The target is a LacI family DNA-binding transcriptional regulator from Actinomycetaceae.

Target sequence: MATVSPGSVPAPTRSRTCTAADIARSLGVSRAAVSYALNGRPGISDTLRHRILEEAAKNGVEAKPAAAGLSDVMLGLILADVGNPFYSELAVSSSDAARARGCEIIMYHTADEPEAFISSVKMMLSHGVAGIMTTVVSADGMEASRILRSSGVPCVQVSRRVKGFPGAFVGMNDYLAGREIVQHLLRHGYRSIGIACGPASSSSSAMRERGMREALKAAGIRSRADWMINTRLSIDGGEMLARHLLSLTELPRAVACGTDAIAMGLMDGLMREGLRVPDDVAVTGYDGLLISRSELVGLTSIIQPRGRMAALAVDLLLSSEPITQVSLTCSHRLSIGHTCGCLPAANHGKESTS

Starting binder: MELIEALQVGNEVAIIFYDDGDIHVFIPESTEDALDMLISKLEELHEDGEITKEEMKEAIREFLEKLREKKVSNFSKLIRFVRRFFRR

The predicted pose of the binder on its target:
């Protein structure tokens, strides 16, 4: 009967490698505990895990990344505004993208307040997140910039960006999409067109509005100032827009809205007053929300590629080498419903790809 | 704006350009979408007075030439390739 005392047998240097059974014997623990430690599985104490990993390292045995360790990797998601349903859909896409890569999301929303953003960043750093995705909404984020730079935690701006803020950007071409949605209205023969976007402080809203205005300018259309409205990116903002437009002596024939939420609130407000969409006022949106594309709503809209944007953002955060000063721009699509005045046969045309 | 590179990424296309202190990468679904995105960016720059019509035409020509020259197989390789153009 041959016996070998744990701890008295060094790892062979020439003819064999240390095994999990060797580690278990050396420490006087079960093979299951060693397997859990080496494969990163929960079910043993941190003290025991540390002991096992130290012994494995002494003997040249590598520990695999844990399945639980993969699920324990946290990414932060900071949302600017929850009144716009797009951000809830972005959160789902981000969670799906993170989980596909063995990570989980912790999320917080700021309601566009700088102090809430700073506290969100600090909270996420205190939780040891591996990276942060954010929809930063203001240029006064200099304090948050300093905190992020000093932390070394990678950051990606998604959908909205502020120049000079640390981290990469992932989004879409809002200028092109804004032009395309107004060009679509122009192809219907509408010449009296309103534009309703969010605040200019949002880079995505500003670029959408620039594209929309450029389409009008290129068509030789002078827009009325009282048809160019900034409002909240919400259904309530769309209802306020409807009240404003109805107070005017002349309604626009069509309105290009900067979000689906604005479009839905506008349509609701117009319809409560007996107007028909599109017959009296055509309406388009921007986001391509799931509910907007239902037959009940049928909103002609720009589909933002949130799934791909989230996947790219997560991939950037998990990259082994840091990336800054990079902007990634994804394709969008024009989704044709009936609120613009298109007939069902025309819905198969791809306006954004021609 | 300065076009740095255009290349295939698997079945997709990427356009890499330098603009206003940043590296921009368009990742469209097709060559046609890539051209549309490039043209829209060039029109934006022309509107702002930063380039001429002739500079736009040259950028488009350069894009088409570069696209024929380079491929990478996936996104990770694209990102490693893009790192070559970071300014430090």
């Amino acid at each position: 009967m041959a016996t070998v005392s744990p701890g008295s047998v060094p790892a062979p240097t020439r003819s064999r490698t240390c095994t999990a059974a060797d580690i278990a014997r050396s420490l006087g623990v079960s093979r299951a505990a060693v397997s859990y430690a080496l494969n990163g599985r929960p079910g043993i104490s941190d003290t025991l895990r540390h002991r096992i990993l130290e012994e494995a390292a002494k003997n040249g045995v590598e520990a695999k990344p844990a399945a639980a360790g993969l699920s324990d990797v946290m990414l932060g998601l900071i949302l600017a505004d929850v009144g716009n349903p797009f951000y809830s859909e972005l959160a789902v896409s981000s969670s799906d993208a993170a989980r596909a890569r063995g990570c989980e999301i912790i999320m917080y929303h700021t309601a566009d307040e700088p102090e809430a953003f700073i506290s969100s960043v600090k909270m996420m750093l205190s939780h040891g997140v591996a990276g942060i995705m954010t929809t930063v909404v203001s240029a006064d984020g200099m304090e948050a910039s300093r905190i992020l730079r000093s932390s070394g935690v990678p950051c990606v701006q998604v959908s909205r960006r502020v120049k000079g803020f640390p981290g990469a950007f992932v989004g879409m071409n809002d200028y092109l999409a804004g032009r395309e949605i107004v060009q679509h209205l122009l192809r219907h023969g509408y010449r009296s067109i309103g534009i309703a976007c969010g605040p200019a402080s949002s880079s995505s809203s500003a670029m959408r509005e620039r594209g929309m205005r450029e389409a009008l300018k290129a068509a030789g259309i002078r827009s009325r100032a009282d048809w160019m409205i900034n409002t909240r990116l919400s259904i309530d903002g769309g209802e306020m827009l409807a009240r404003h437009l109805l107070s005017l002596t002349e309604l626009p024939r069509a309105v290009a809205c900067g979000t689906d939420a604005i479009a839905m609130g506008l349509m609701d407000g117009l319809m409560r007053e007996g107007l028909r969409v599109p017959d009296d006022v055509a309406v388009t949106g921007y986001d391509g929300l799931l509910i907007s594309r239902s037959e009940l709503v049928g909103l002609t809209s720009i589909i933002q590629p949130r799934g791909r944007m989230a996947a790219l953002a997560v991939d950037l955060l998990l990259s082994s080498e840091p990336i800054t000063q990079v902007s990634l721009t994804c394709s969008h699509r024009l989704s044709i419903g009936h609120t613009c005045g298109c007939l069902p046969a025309a819905n198969h045309g791809k306006e954004s790809t021609s | 704006m300065e076009l740095i590179e255009a290349l295939q990424v698997g079945n997709e296309v990427a356009i890499i350009f330098y603009d206003d202190g940043d590296i921009h990468v368009f990742i469209p679904e097709s060559t046609e979408d890539a051209l549309d995105m490039l043209i829209s960016k060039l029109e934006e720059l022309h509107e702002d007075g930063e380039i001429t019509k002739e500079e736009m035409k040259e950028a488009i020509r350069e894009f088409l030439e570069k696209l024929r020259e380079k491929k990478v197989s996936n996104f990770s390789k694209l990102i490693r390739f893009v790192r070559r153009f970071f300014r430090r």

All structures and outcomes here come from computation, so the verdicts reflect predicted interfaces rather than measured affinities.

## Round 1: Helix 1

What does E32T/S40H do to the binder? E32 has no steady partner, while S40 hydrogen-bonds to target N173 and touches L176.

Result: Predicted affinity decreases, and the binder cannot be placed reliably. Histidine may crowd position 40, but neither replacement is tested alone.

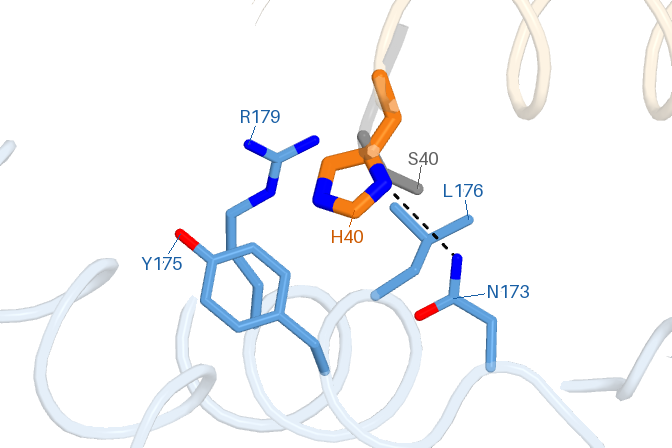
S40H beside target N173, Y175, L176 and R179, with the old side chain gray, the new orange and target residues blue. Dashes in these pictures mark polar contacts in a single prediction; only those that persist from model to model count as bonds in the text.

## Round 2: Two strands

How does E12D/I23N fare? Binder E12 forms a salt bridge with target R308, and I23 pairs its backbone with target Q325 and S327.

Result: It scores below the start, with an uncertain pose. Aspartate shortens the acid's reach, and asparagine favors strands less than isoleucine; either could matter.

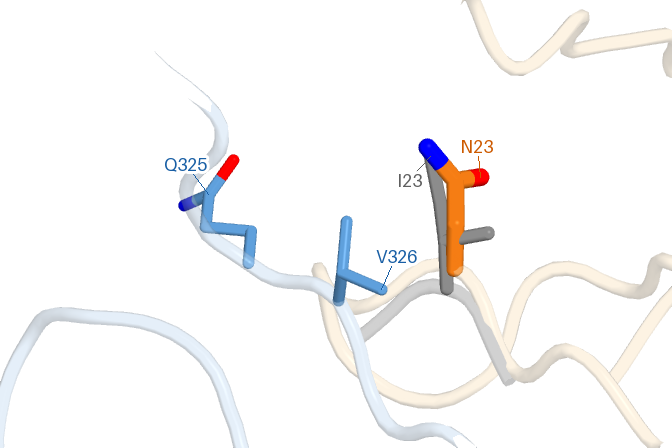
I23N beside target Q325 and V326.

## Round 3: Strand 3 and helix 3

What about H24N/F26P/R83A? H24 touches target S327, F26 touches T329, and R83 lies against I323 while salt-bridging E321.

Result: The modelled interface deteriorates, and no dependable pose emerges. Proline may distort the pairing strand, and alanine cannot form a salt bridge.

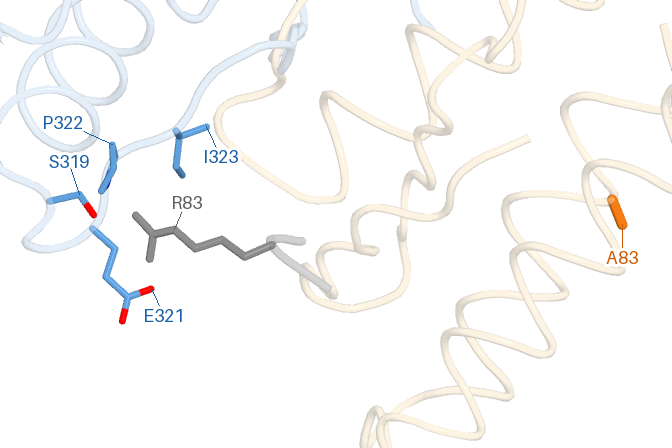
R83A, overlaid on the earlier pose, near target S319, E321, P322 and I323.

## Round 4: Positions 22 and 86

Does D22E/F86Q matter? D22 salt-bridges target R161, and F86 rests against target I323 and V326.

Result: Predicted affinity is about unchanged, so the starting design stays. E22 keeps the bridge and reaches target Q325 and V326, while Q86 trades V326 for a hydrogen bond to T324's backbone. Gains and losses may cancel.

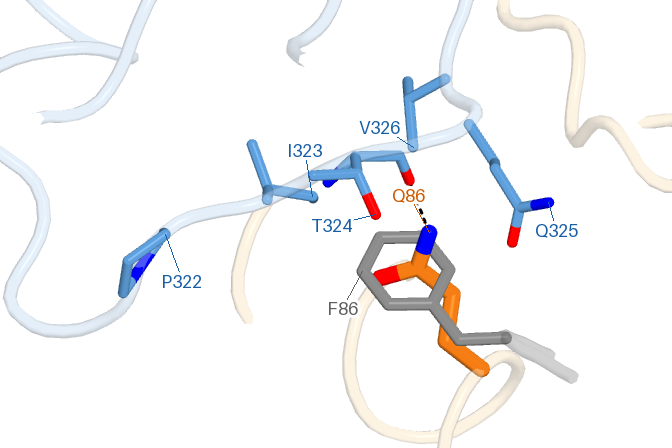
F86Q beside target residues P322 to V326.

## Round 5: Positions 33 and 86

And D33E/F86Q? D33 only grazes target S331, while F86 contacts I323 and V326.

Result: Predicted affinity increases, making this the best design so far. E33 hydrogen-bonds to target S331, and Q86 again bonds to T324's backbone. Comparison with round 4 suggests that the longer acid at 33 helps, though it is not tested alone.

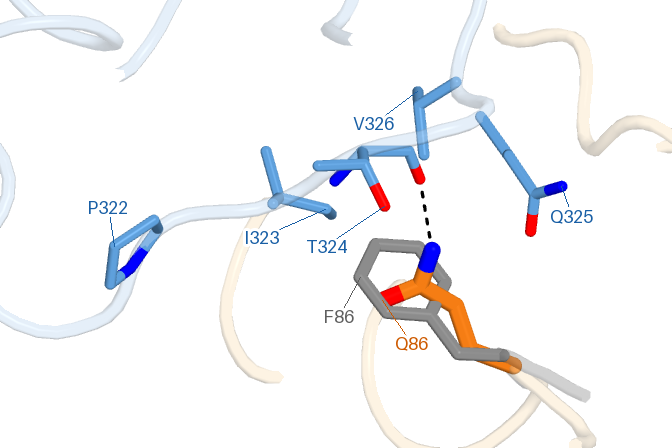
F86Q alongside target I323, T324 and V326.

## Round 6: Three hydrophobic residues

What follows from I16L/I23V/F75T? I16 has no steady target contact, I23 pairs with the target's strand, and F75 lies against target L312 and L328.

Result: Predicted affinity is far lower, and the pose is unreliable. Losing the ring at 75 may leave those leucines uncovered, although the other replacements could contribute.

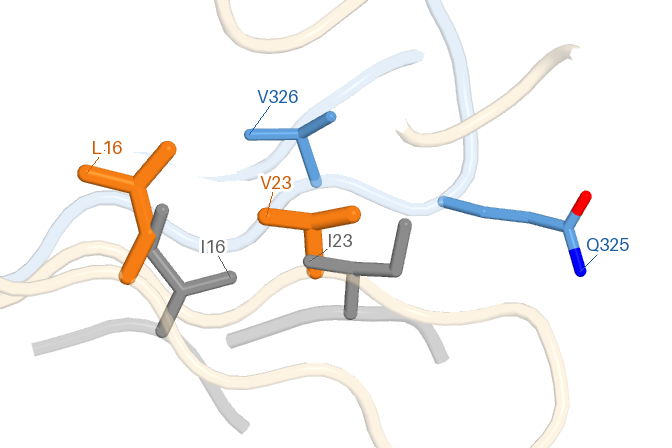
I23V/I16L, with target Q325 and V326.

## Round 7: Positions 28, 44 and 79

How will P28A/E44Y/I79F compare? P28 skims target S331, E44 salt-bridges R210 and touches Y175 and M207, and I79 touches I323.

Result: The modelled interface improves, and all three carry forward. Y44 lies against target Y175, M207 and R210, hydrogen-bonding to the arginine. F79 spans target D315, L316, I323 and L328, and binder I27 gains a backbone bond to S331. The rings probably cover these largely nonpolar surfaces more fully.

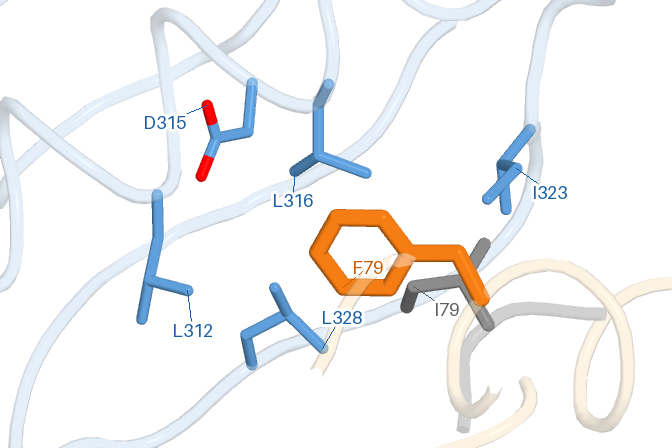
I79F among target L312, D315, L316, I323 and L328.

## Round 8: Strand 3 and helix 1

What happens with H24Q/F26R/S40H? H24 and F26 contact target S327 and T329, while S40 meets N173 and L176.

Result: It scores far below the best design so far. All three new side chains make only glancing contact, and binder Y44 loses target Y175. As in round 1, histidine may be too bulky at 40.

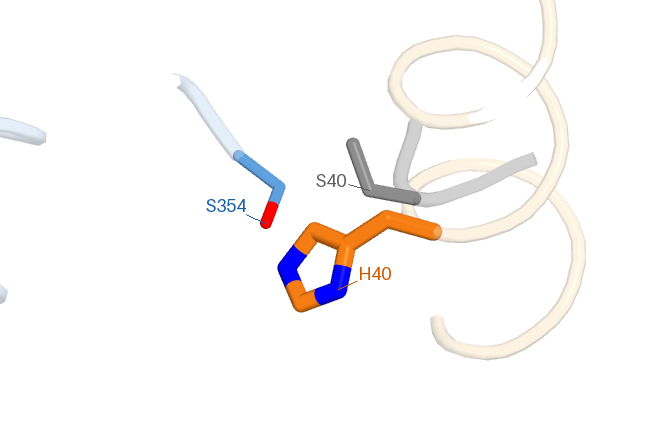
S40H, with the old binder overlaid on the new pose, and target S354.

## Round 9: Positions 22 and 40

Where does D22E/S40A lead? D22 now only brushes target R161 and Q325; S40 bonds to N173 and touches L176.

Result: Predicted affinity is higher, and both are kept. E22 restores the salt bridge to target R161, while A40 nestles against Y175 and L176. Longer reach at 22 and a small nonpolar group at 40 are both plausible reasons.

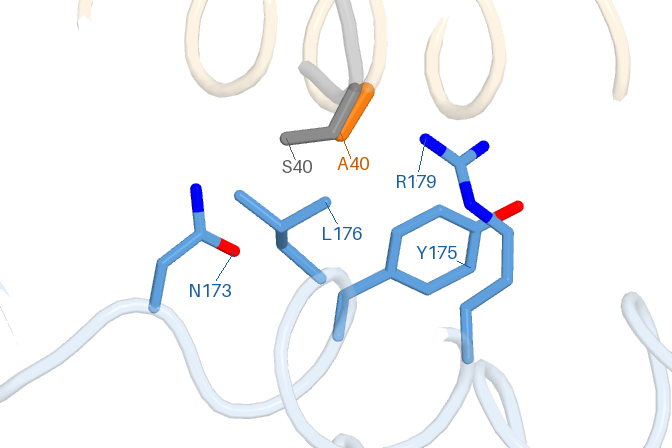
S40A beside target N173, Y175, L176 and R179.

## Round 10: Around helix 3

What of N74D/F75T/S76E/F81L? Only F75 has a steady target contact, with R308.

Result: The set is expected to help and becomes the best design so far. T75 hydrogen-bonds to target D315, and E76 to S319 and S320; D74 and L81 find no lasting partner. Unlike in round 6, F79 now covers target L328, which may free position 75 for a polar role.

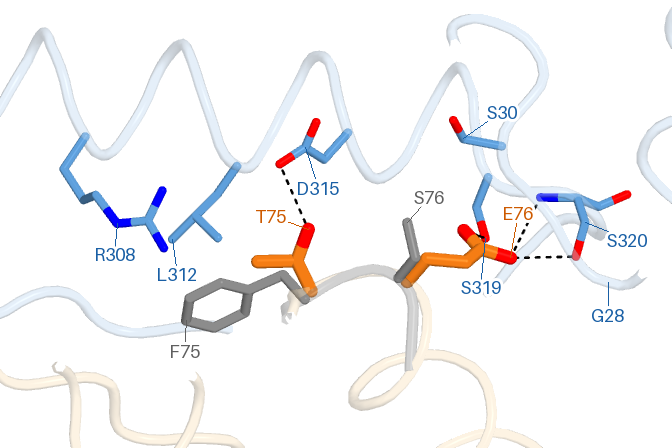
F75T/S76E, with the old binder overlaid on the new pose, near target D315, S319 and S320.

## Round 11: Helices 1 and 3

How about M37Y/E43P/F79Y/R83H? M37 touches target T329 and S331, E43 salt-bridges R179, F79 covers the L316 patch, and R83 engages S319, S320, E321 and I323.

Result: Predicted affinity decreases. Y79 keeps its patch and Y37 moves to target L176, but the salt bridges from 43 and 83 vanish. Proline may also disturb helix 1, since neighboring Y44 loses target M207 and R210.

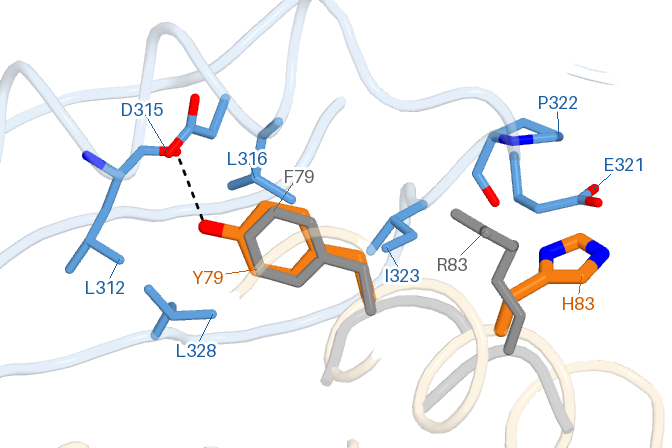
F79Y/R83H near target L312, L316, E321, P322 and I323.

## Round 12: Positions 12 and 79

What does E12Q/F79K bring? E12 salt-bridges target R308, and F79 contacts D315, L316, I323 and L328.

Result: The pair is expected to hurt. Q12 and K79 merely graze target R308 and D315, and binder I27 loses L312 and L328. Glutamine lacks the charge for a salt bridge, and lysine probably suits the hydrophobic patch poorly.

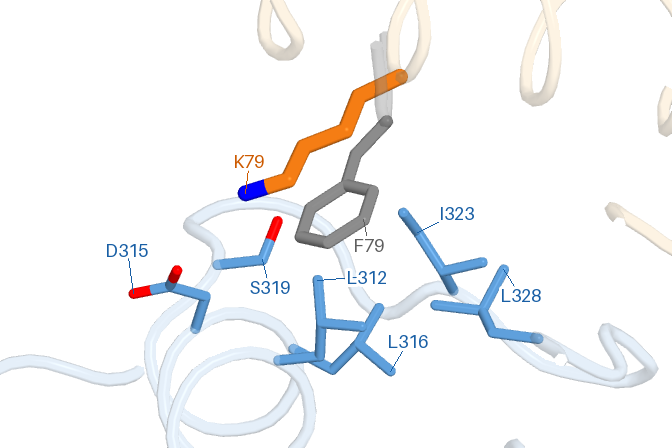
F79K near target D315, L316, I323 and L328.

## Round 13: Strand 3

How does I23V/F26L compare? I23 touches target V326 and pairs with S327's backbone, while F26 touches T329.

Result: It scores below the best design so far. Both new residues keep those partners, so the contacts offer little explanation; smaller side chains may simply bury less surface.

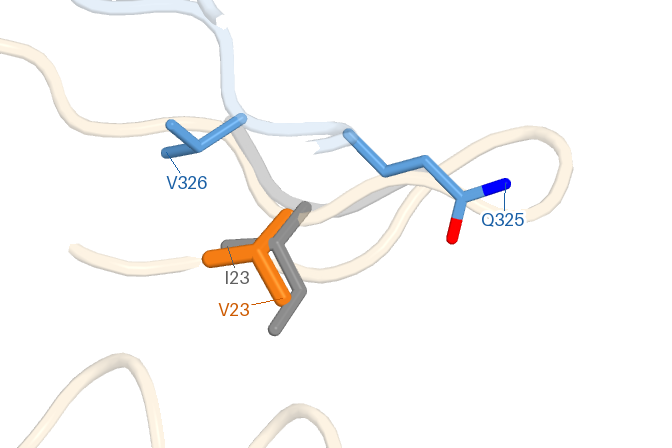
I23V beside target Q325 and V326.

## Round 14: Four helical positions

What comes of M37W/Y44G/E47F/E76Q? M37 touches target T329 and S331, and Y44 covers Y175, M207 and R210. E47 bonds to target Y175 near the like-charged E214, and E76 bonds to S319 and S320.

Result: The modelled interface deteriorates. G44 and F47 lose steady contact, W37 makes little, and Q76 switches to target D315's backbone. Helix 1 probably loses much of its grip.

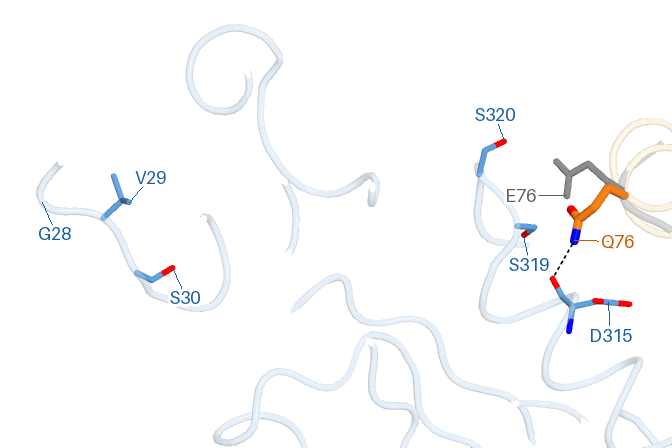
E76Q near target D315, S319 and S320.

## Round 15: Acids to amides

Does E33Q/D36N shift anything? E33 hydrogen-bonds to target S331, and D36 just brushes L176.

Result: Predicted affinity holds about level, and neither is adopted. Q33 still bonds to target S331 and N36 remains marginal, suggesting that neither position needs a charge.

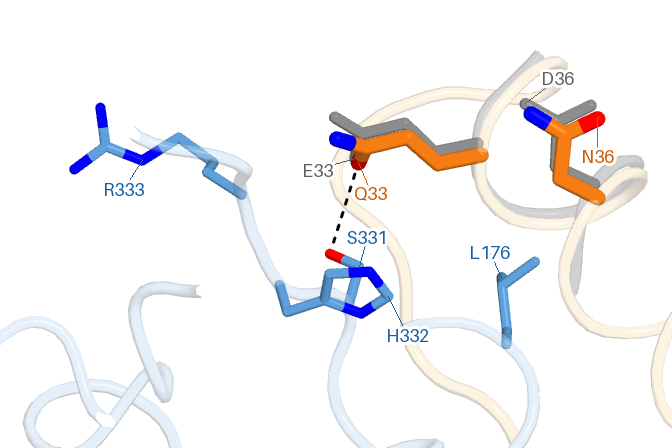
E33Q/D36N near target L176, S331, H332 and R333.

## Round 16: Three glutamates

And E2K/E29Q/E62S? E29 skims target S331, while E2 and E62 have no steady target partners.

Result: It scores about the same and is not carried forward. Q29 hydrogen-bonds to target R333, but binder R80 and R83 lose bonds to G28 and S320, perhaps offsetting the gain.

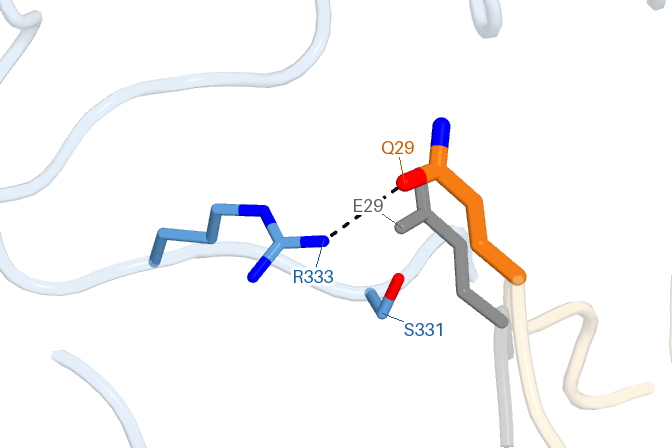
E29Q beside target S331 and R333.

## What this target wants

The best design overall comes from round 10. It carries D22E/P28A/D33E/S40A/E44Y/N74D/F75T/S76E/I79F/F81L/F86Q and scores far above the start, with a confidently predicted interface.

Final binder: MELIEALQVGNEVAIIFYDDGEIHVFIAESTEEALDMLIAKLEYLHEDGEITKEEMKEAIREFLEKLREKKVSDTEKLFRLVRRFQRR

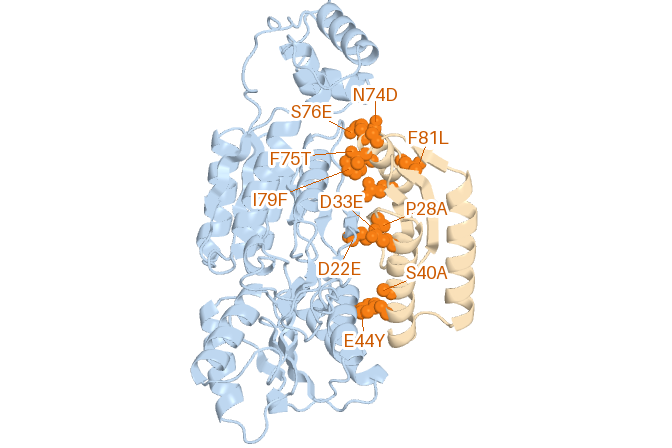
The final complex, with the target pale blue, the binder pale orange and side chains that differ from the start as orange spheres.

The predictions favor a central strand, binder residues 23 to 27, paired with the target's backbone at S327, T329 and S331. Hydrophobic I23, V25, F26 and I27 line it, while phenylalanine at 79 covers target L316, I323 and L328. On helix 1, they favor methionine at 37, a small residue at 40, and tyrosine at 44 against target Y175, M207 and R210.

Around this core, the favored design sets acids at 12, 22, 43 and 48 against target R308, R161, R179 and R210, respectively, and R83 against target E321. Polar side chains at 33, 75, 76 and 86 add hydrogen bonds, with threonine at 75 favored only in a design that also has F79.

The predictions argue against proline at 26 or 43, histidine at 40, glycine at 44, lysine at 79, trimming the strand's hydrophobic side chains, and giving up the salt bridges at 12 and 83. Because replacements always come in groups, these preferences remain inferences.